Single replacements in a nanobody against a cyclophilin TM1367-like protein

The target was a bacterial cyclophilin TM1367-like domain-containing protein.

Target sequence: MTKKQIMLDFGGLVLEAELFDTAIAKRFEAHLPYTVSLTQWGEELYGSVGIDLGEENPVPDIPAGGIAYSRRGNYVCIFFGQTPAWPVEHIGRIAGDQWERLVENPGLDAVTIR

Starting nanobody: AVQLQASGGGFVQPGGSLRLSCAASGFTFSRNVMGWFRQAPGKEREFVSYISSSGYITYYADSVKGRFTISRDNSKNTVYLQMNSLRAEDTATYYCAKILYPDADYNDGGLVYWGQGTQVTVSS

Predicted complex (target, then binder):
């Protein structure tokens, strides 16, 4: 089983991440790359990927640095200190502690996921 | 169970100041957006301010912007509201809240939790 290495490219900030090999994560991988308009809610960034990837194992908590998919709204979600409002699919993570750079960079409004 | 206890209200003259505190328990305080709402008699509850989990991002209703300052101390599970330049229209019961989702104007819907409030009365 091989996890997929990806990049979260916010423009002036690029973070390394990986997708898990779960069913939703593989469906997410199959449609790479994405360009996503982002909304920030506290220590979470989210935006629609425009496709319904389904739902398999939503969880109520995502650790800091976690990448999730929410069928509600077809969102990709990036958590860097905040819990989800509802259960979401945990599909990946930002490498190491690189997510900490998001805490100090408010106002990111787009990401290319590649 | 989520428990939120606001305190620090009182009577104050116009132009005066008060500092509200809110002690929180029953959830992981440091991973949640916290905020303040208020309700005047006969009126609906209105949003006042919120602060992100880290404290790095704050937001204020236009009616209080520049006069109120929200802060938090995650080591004490406490959120604060410093209220300066108080006006008669600030008279209300103030509630602190755990806010789960942006645009959380839902009462009792599970997306906003709050506890007992503290009364602020601004009068000559």
């Amino acid at each position: 089983m091989t996890k997929k290495q990806i990049m979260l490219d916010f423009g002036g900030l690029v973070l390394e991440a990986e997708l898990f090999d779960t069913a939703i994560a593989k469906r997410f991988e199959a449609h790479l790359p994405y360009t996503v308009s982002l909304t920030q809610w506290g220590e979470e960034l989210y935006g629609s990927v425009g496709i319904d990837l389904g739902e398999e194992n939503p969880v109520p908590d995502i650790p800091a640095g976690g990448i999730a998919y929410s069928r509600r709204g077809n969102y990709v979600c990036i958590f860097f200190g905040q819990t989800p409002a509802w259960p979401v699919e945990h599909i990946g993570r930002i490498a190491g502690d690189q997510w900490e750079r998001l805490v100090e960079n408010p106002g990111l409004d787009a990401v290319t996921i590649r | 169970a989520v428990q939120l206890q606001a305190s620090g209200g009182g009577f104050v003259q116009p132009g005066g100041s008060l500092r509200l505190s809110c002690a929180a328990s029953g959830f992981t305080f440091s991973r949640n957006v916290m905020g303040w709402f208020r309700q005047a008699p006969g009126k609906e509850r209105e949003f006042v301010s919120y602060i992100s989990s880290s404290g790095y991002i704050t937001y204020y209703a236009d009616s209080v912007k520049g006069r109120f300052t929200i802060s938090r101390d995650n080591s004490k599970n406490t959120v604060y509201l410093q209220m300066n330049s108080l006006r008669a229209e600030d008279t209300a019961t103030y509630y602190c809240a755990k806010i789960l989702y942006p645009d959380a104007d839902y009462n009792d819907g599970g997306l906003v939790y709050w506890g007992q409030g503290t009364q602020v009365t601004v009068s000559s």

All structures and effects on binding described here were predicted from computer-built interfaces, and none was measured.

The first variant carried p.Asp105Leu in the nanobody's CDR3 (numbered sequentially along the chain), where the aspartate had made no lasting contact with the target. It outperformed the starting design in silico and became the reference. Leu105 only grazed target Trp41, but binder Ser53 gained a hydrogen bond to target Glu43, and binder Tyr101 settled against target Tyr46. Removing a charge beside an aromatic surface may have mattered more than the leucine's own contact.

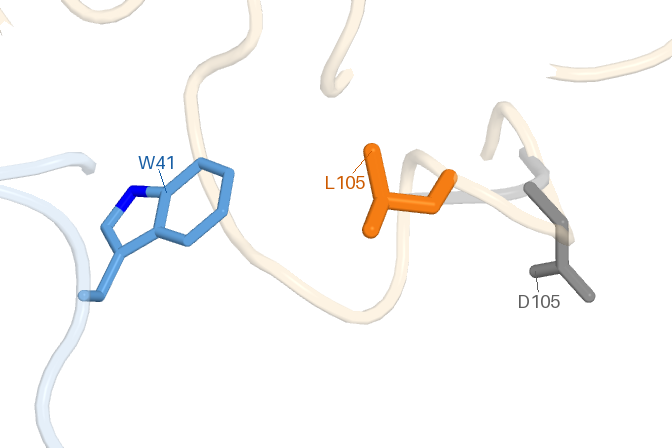
The p.Asp105Leu site near target Trp41, with the old binder laid onto the new pose, the old side chain in gray, the new one in orange and target residues in blue. Here and below, any dashes link polar atoms that lie close in one sampled model; the text counts only contacts that most of the models share.

In the same loop, p.Tyr101His replaced a ring that lay against target Tyr46, Ala85 and Trp86 and hydrogen-bonded to Tyr75. Predicted binding was essentially unchanged, and the reference stayed. Histidine kept only the contact with Trp86, which suggested that the tyrosine's other interactions had brought little net benefit.

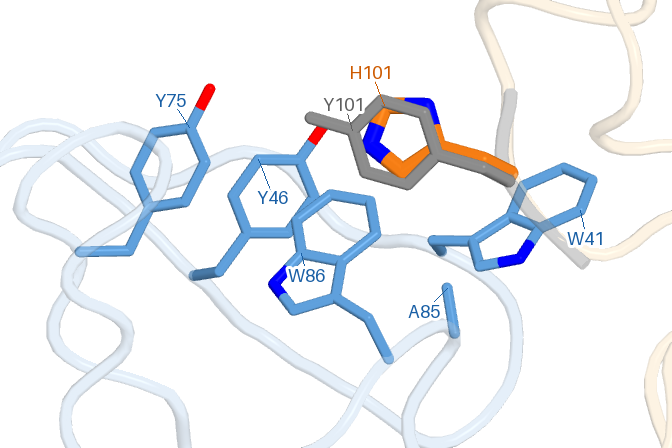
The p.Tyr101His replacement with target Trp41, Tyr46, Tyr75, Ala85 and Trp86.

With p.Tyr101Gly, the side chain facing target Tyr46, Tyr75, Ala85 and Trp86 was removed altogether. The modelled interface improved, and this variant became the reference. Gly101 merely brushed target Trp41, and binder Leu100 lost its contact with target Ala85, so the contacts did not explain the gain. Perhaps tyrosine had fitted this site imperfectly, at a cost that outweighed its interactions.

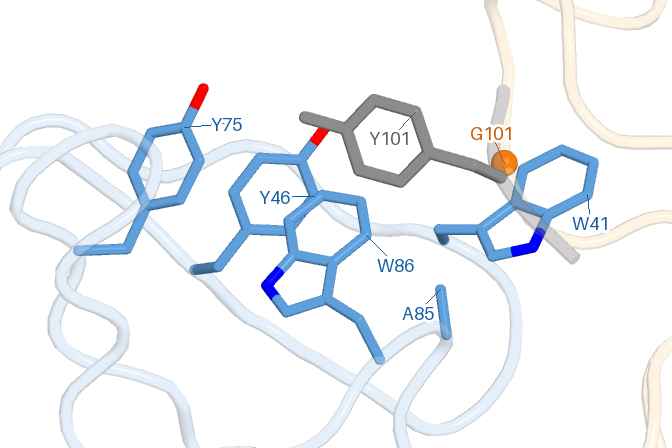
Target Trp41, Tyr46, Tyr75, Ala85 and Trp86 around p.Tyr101Gly.

In CDR1, p.Val33Ile added a methylene group to a valine resting on target Trp41. The variant was predicted to bind far worse than the reference and was set aside. It could not be placed reliably on the target, leaving no contacts to interpret. The extra bulk may have been hard to accommodate with the binder's loops as they then stood.

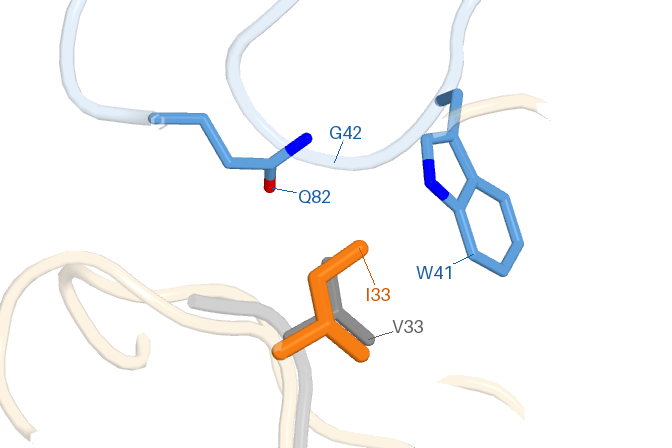
The p.Val33Ile replacement beside target Trp41, Gly42 and Gln82.

Binder Pro102 in CDR3 also leaned on target Trp41, and p.Pro102Arg exchanged it for a long, charged residue. This was expected to hurt binding, so proline stayed. Arginine still touched Trp41 and reached target Thr39, while binder Leu100 regained target Ala85. The wider contact probably failed to compensate for losing proline, whose ring both restrains the backbone and sits well against an aromatic face.

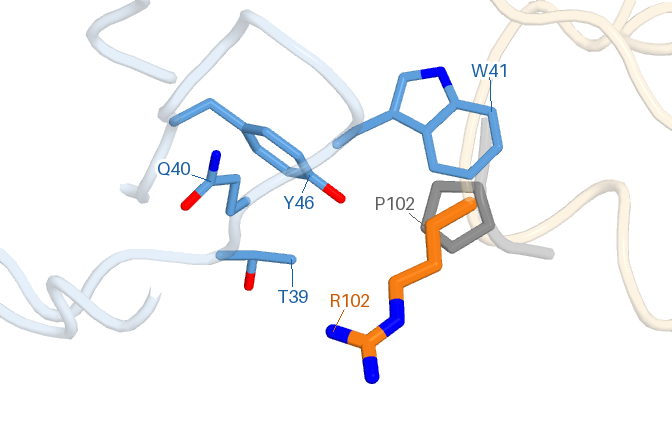
A view of p.Pro102Arg with target Thr39, Gln40, Trp41 and Tyr46.

The CDR2 replacement p.Tyr50Phe took the hydroxyl off another side chain in contact with target Trp41. It underperformed the reference by a wide margin in silico and was dropped. No trustworthy bound arrangement emerged. Since phenylalanine retains the ring, the hydroxyl may have helped to orient it or to support neighboring binder loops, although the contacts with the target did not reveal such a role.

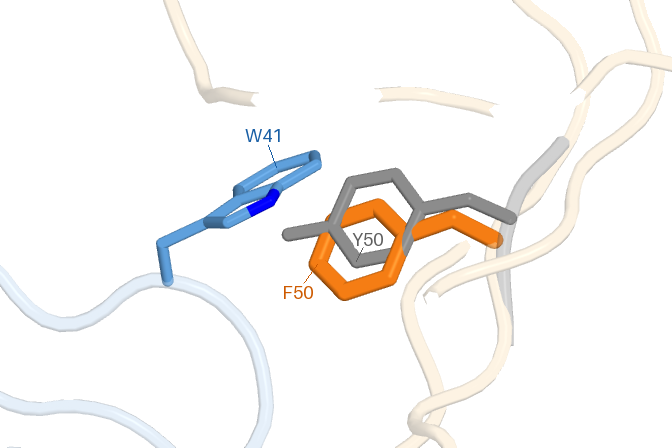
The p.Tyr50Phe replacement next to target Trp41.

Further along CDR2, p.Ser53Gly removed a hydroxyl that hydrogen-bonded to target Glu43 and to the backbone of target Gly81; the serine's own backbone also bonded to Glu43. The replacement was predicted to stabilize the complex and joined Leu105 and Gly101 in the reference. Gly53 preserved the backbone bond to Glu43, and binder Arg31 now bonded to the Gly81 backbone. Glycine plausibly eased a tight turn or made room for the arginine.

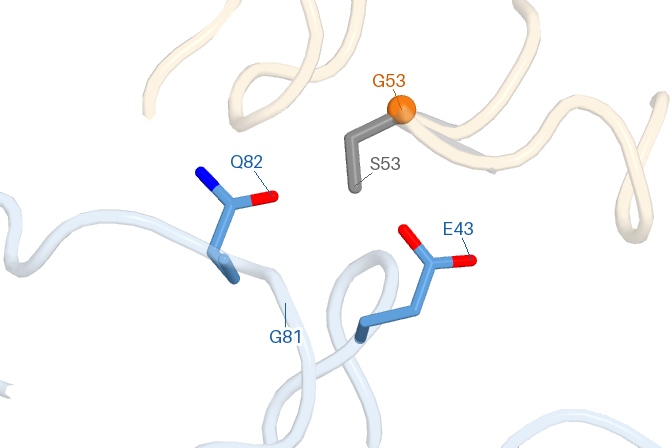
Target Glu43, Gly81 and Gln82 at the site of p.Ser53Gly.

Binder Tyr56, also in CDR2, lay across target Val103, Glu104 and Pro106 and hydrogen-bonded to the Glu104 backbone. With p.Tyr56Arg the modelled interface deteriorated, and tyrosine was retained. Arginine touched only Val103 and formed no salt bridge with Glu104. This patch seemed to prefer a broad ring to a complementary charge.

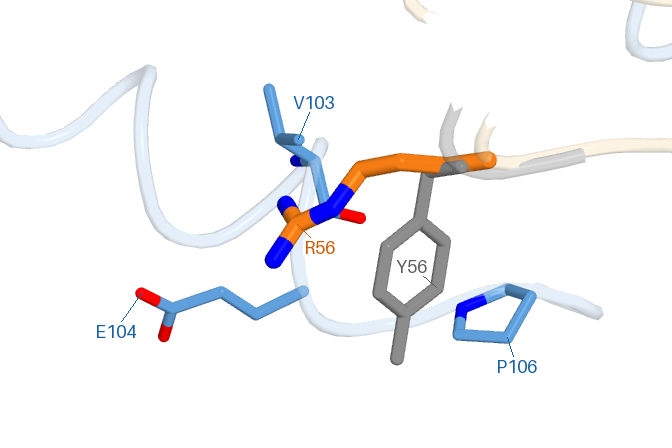
The p.Tyr56Arg replacement facing target Val103, Glu104 and Pro106.

Next, p.Leu100Ile altered a CDR3 residue that contacted target Ala85 and hydrogen-bonded through its backbone to target Trp41. The variant was predicted to bind worse and was not kept. Isoleucine preserved both interactions, but other binder residues gave way: Ile99 lost its backbone bond to Trp41, Leu105 its contact with that ring, and Leu111 its contact with target Trp86. Branching closer to the backbone probably shifted the loop.

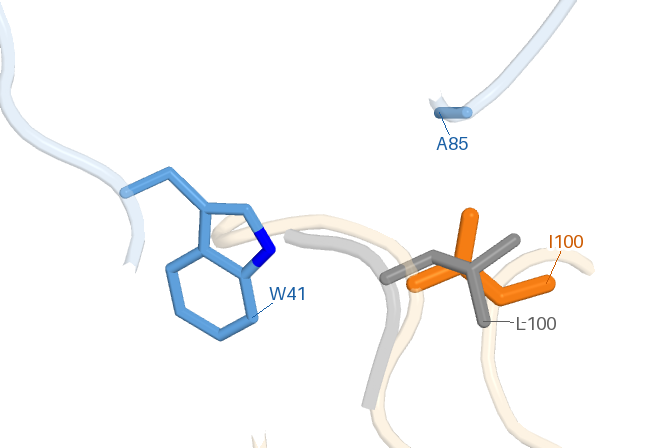
A view of p.Leu100Ile with target Trp41 and Ala85.

In CDR2, p.Ser52Asn enlarged a serine that sat against target Gly42 and hydrogen-bonded to target Glu43. It was predicted to destabilize the complex severely, and the reference stood. Asparagine still touched Gly42, but the bond to Glu43 disappeared, as did the one from the backbone of binder Gly53. The longer amide apparently could not reproduce the close geometry with which the hydroxyl had held the carboxylate.

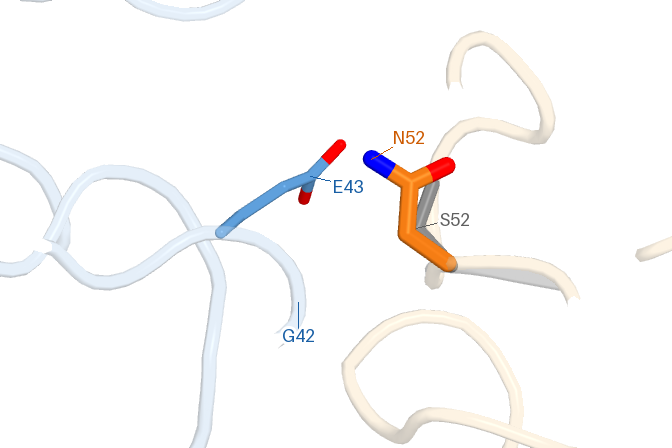
The p.Ser52Asn replacement beside target Gly42 and Glu43.

The replacement p.Pro102Tyr put an aromatic ring where the binder's proline met target Trp41. This variant underperformed in silico and was discarded. Tyrosine contacted target Thr39 as well as Trp41, and binder Ile57 picked up target Pro106. As with arginine, added contacts seemed to be worth less than proline's compact shape and backbone restraint.

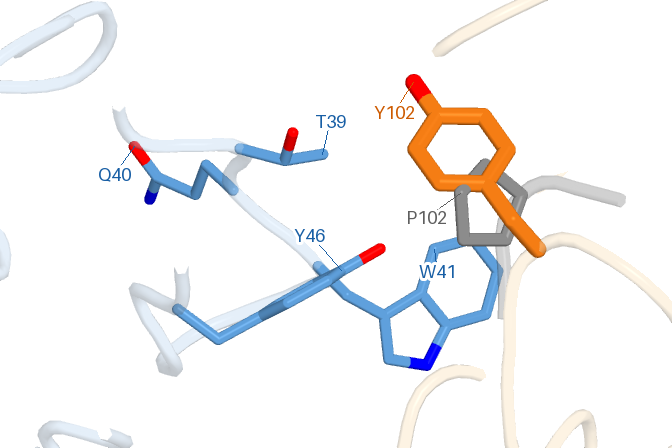
Target Thr39, Gln40, Trp41 and Tyr46 around p.Pro102Tyr.

Binder Gly53, whose backbone bonded to target Glu43, was then changed by p.Gly53Pro. The modelled interface deteriorated, so glycine remained. Proline pressed against target Glu43, Gly81 and Gln82, and binder Ser52 gained packing with Glu43, but the backbone bond from position 53 was gone. So were the bonds from binder Arg31 to target Gly81 and from binder Ile99 to target Trp41. Proline has no amide hydrogen to donate, a likely handicap next to a carboxylate.

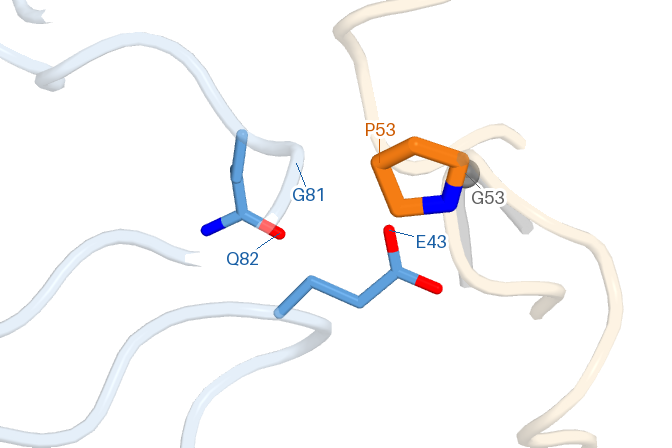
The p.Gly53Pro replacement with target Glu43, Gly81 and Gln82.

Back in CDR3, p.Gly101Trp placed the largest side chain where glycine had scarcely reached target Trp41. The variant was predicted to bind better and became the reference. Trp101 nestled against target Trp41, Tyr46, Ala85 and Trp86, and binder Ile57 gained target Pro106, although binder Ile99 lost its backbone bond to Trp41 and binder Leu105 its contact there. The broad indole probably filled this aromatic patch well enough to repay the cost of fitting a ring, as tyrosine and histidine apparently had not.

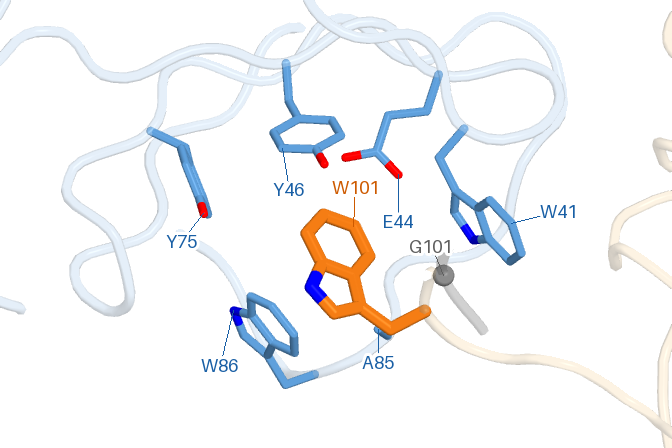
The p.Gly101Trp replacement among target Trp41, Glu44, Tyr46, Tyr75, Ala85 and Trp86.

With p.Val33Tyr, a phenol ring took the place of the CDR1 valine adjoining target Trp41. This was expected to hurt binding greatly and was not carried forward. The variant had no dependable position on the target. Most likely tyrosine was too large for the space beside Trp41, where several other binder side chains converged.

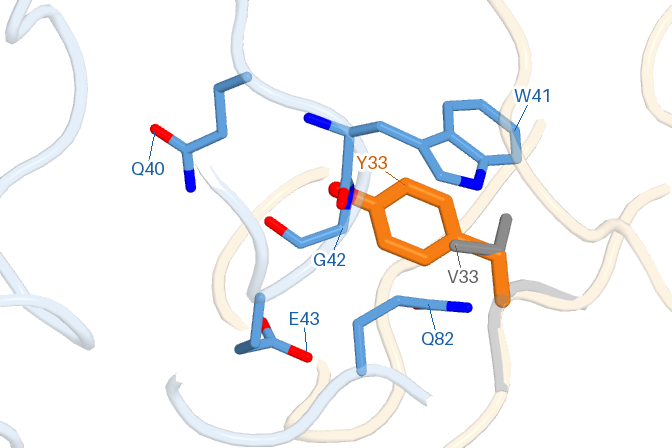
The p.Val33Tyr variant laid onto the earlier design's pose, with target Gln40, Trp41, Gly42, Glu43 and Gln82.

Binder Leu111 in CDR3 rested against target Trp86, and p.Leu111Ile moved its branch point without changing its size. The variant underperformed heavily in silico, so leucine was kept. Isoleucine made no persistent contact with the target. Reaching Trp86 appeared to depend on leucine's shape, with its fork further from the backbone, and hydrophobicity alone did not suffice.

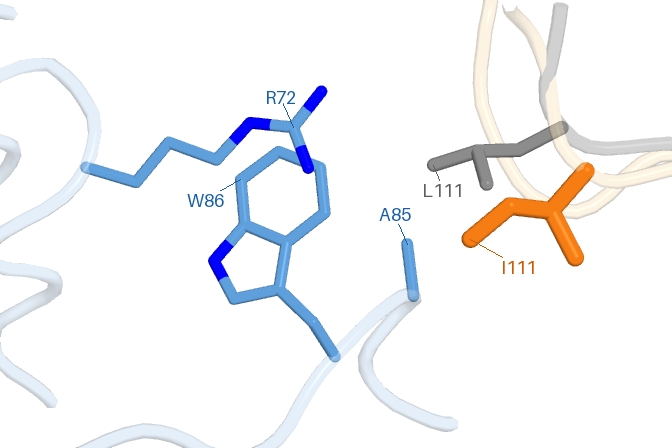
A view of p.Leu111Ile with target Arg72, Ala85 and Trp86.

The replacement p.Ser54Gly stripped the side chain from a CDR2 serine that lay against target Glu43 and bonded to it through both backbone and hydroxyl. The modelled interface deteriorated sharply, and the reference was unchanged. Only the backbone bond survived, and binder Tyr56 lost its packing against target Glu104. Unlike the hydroxyl at position 53, this one seemed central to holding Glu43 and perhaps to steadying the loop.

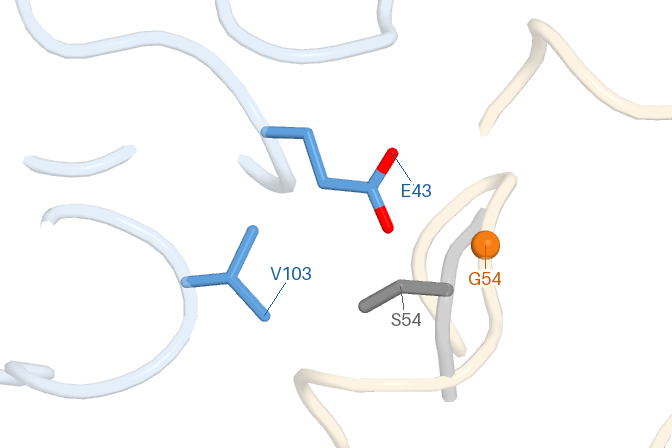
Target Glu43 and Val103 near p.Ser54Gly.

Then p.Pro102Tyr was tried with Trp101 as its neighbor, again replacing the proline that touched target Trp41. It was predicted to bind far worse than the reference and was dropped. Tyrosine contacted Trp41 alone, without reaching target Thr39 as it had before. A loop carrying the bulky tryptophan may have depended even more on proline to hold its shape.

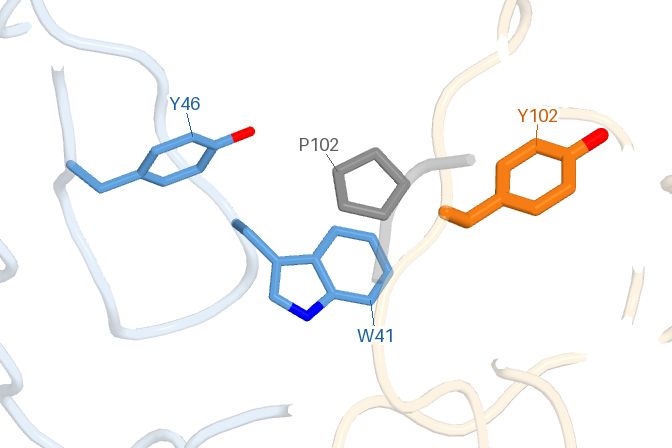
The p.Pro102Tyr replacement beside target Trp41 and Tyr46.

The replacement p.Val33Ile was also repeated, now in a binder carrying Gly53 and Trp101, where the valine still lay against target Trp41. Predicted binding was about level with the reference, which kept its valine. Isoleucine contacted target Trp41, Gly42 and Gln82, and binder Arg31 gained packing with Gln82. The contrast with the earlier result suggested that tolerance for the extra methylene depended on the surrounding loops.

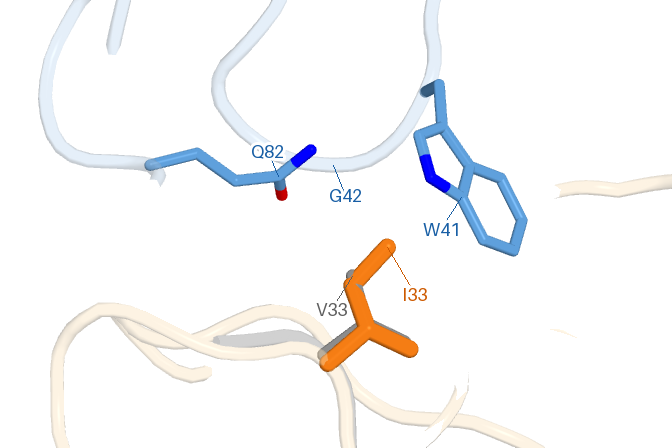
Target Trp41, Gly42 and Gln82 around p.Val33Ile.

The best design overall was therefore p.Ser53Gly/p.Tyr101Trp/p.Asp105Leu. It was predicted to bind far better than the starting nanobody, and its interface was modelled with confidence.

Final sequence: AVQLQASGGGFVQPGGSLRLSCAASGFTFSRNVMGWFRQAPGKEREFVSYISGSGYITYYADSVKGRFTISRDNSKNTVYLQMNSLRAEDTATYYCAKILWPDALYNDGGLVYWGQGTQVTVSS

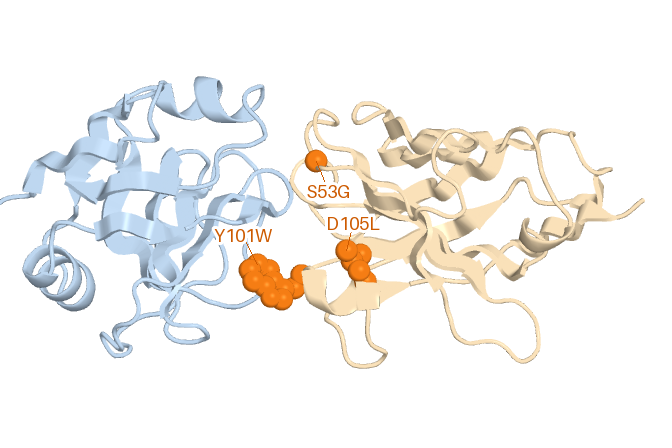
The whole final complex, with the target in pale blue, the binder in pale orange and the side chains that differ from the start as orange spheres.

Taken together, the predictions favored a binder that enclosed target Trp41 with Val33, Tyr50, Ile99, Trp101 and Pro102, and bonded to it through the backbone of Leu100. They favored a small aliphatic residue at binder position 33, tyrosine with its hydroxyl at 50, and proline at 102. Tryptophan at 101 extended this packing across target Tyr46, Ala85 and Trp86, supported by leucines at 100 and 111. At 105, leucine was preferred to aspartate even though it made no steady contact in the final model.

The polar anchor was target Glu43, for which the predictions favored serines at binder positions 52 and 54, with a glycine between them offering its backbone amide. At the margins, binder Tyr56 supplied a ring against target Val103 and Glu104. Binder Arg31 bonded to the target backbone at Ile62, Gln82 and Thr83, and binder Ile57 touched target Pro106, though neither of these positions was varied.

The predictions argued against a large ring at 33, phenylalanine at 50, arginine at 56, isoleucine at 100 or 111, arginine or tyrosine at 102, and the loss of either the hydroxyls at 52 and 54 or the backbone amide at 53. Extra contacts did not make up for giving away that amide or Pro102.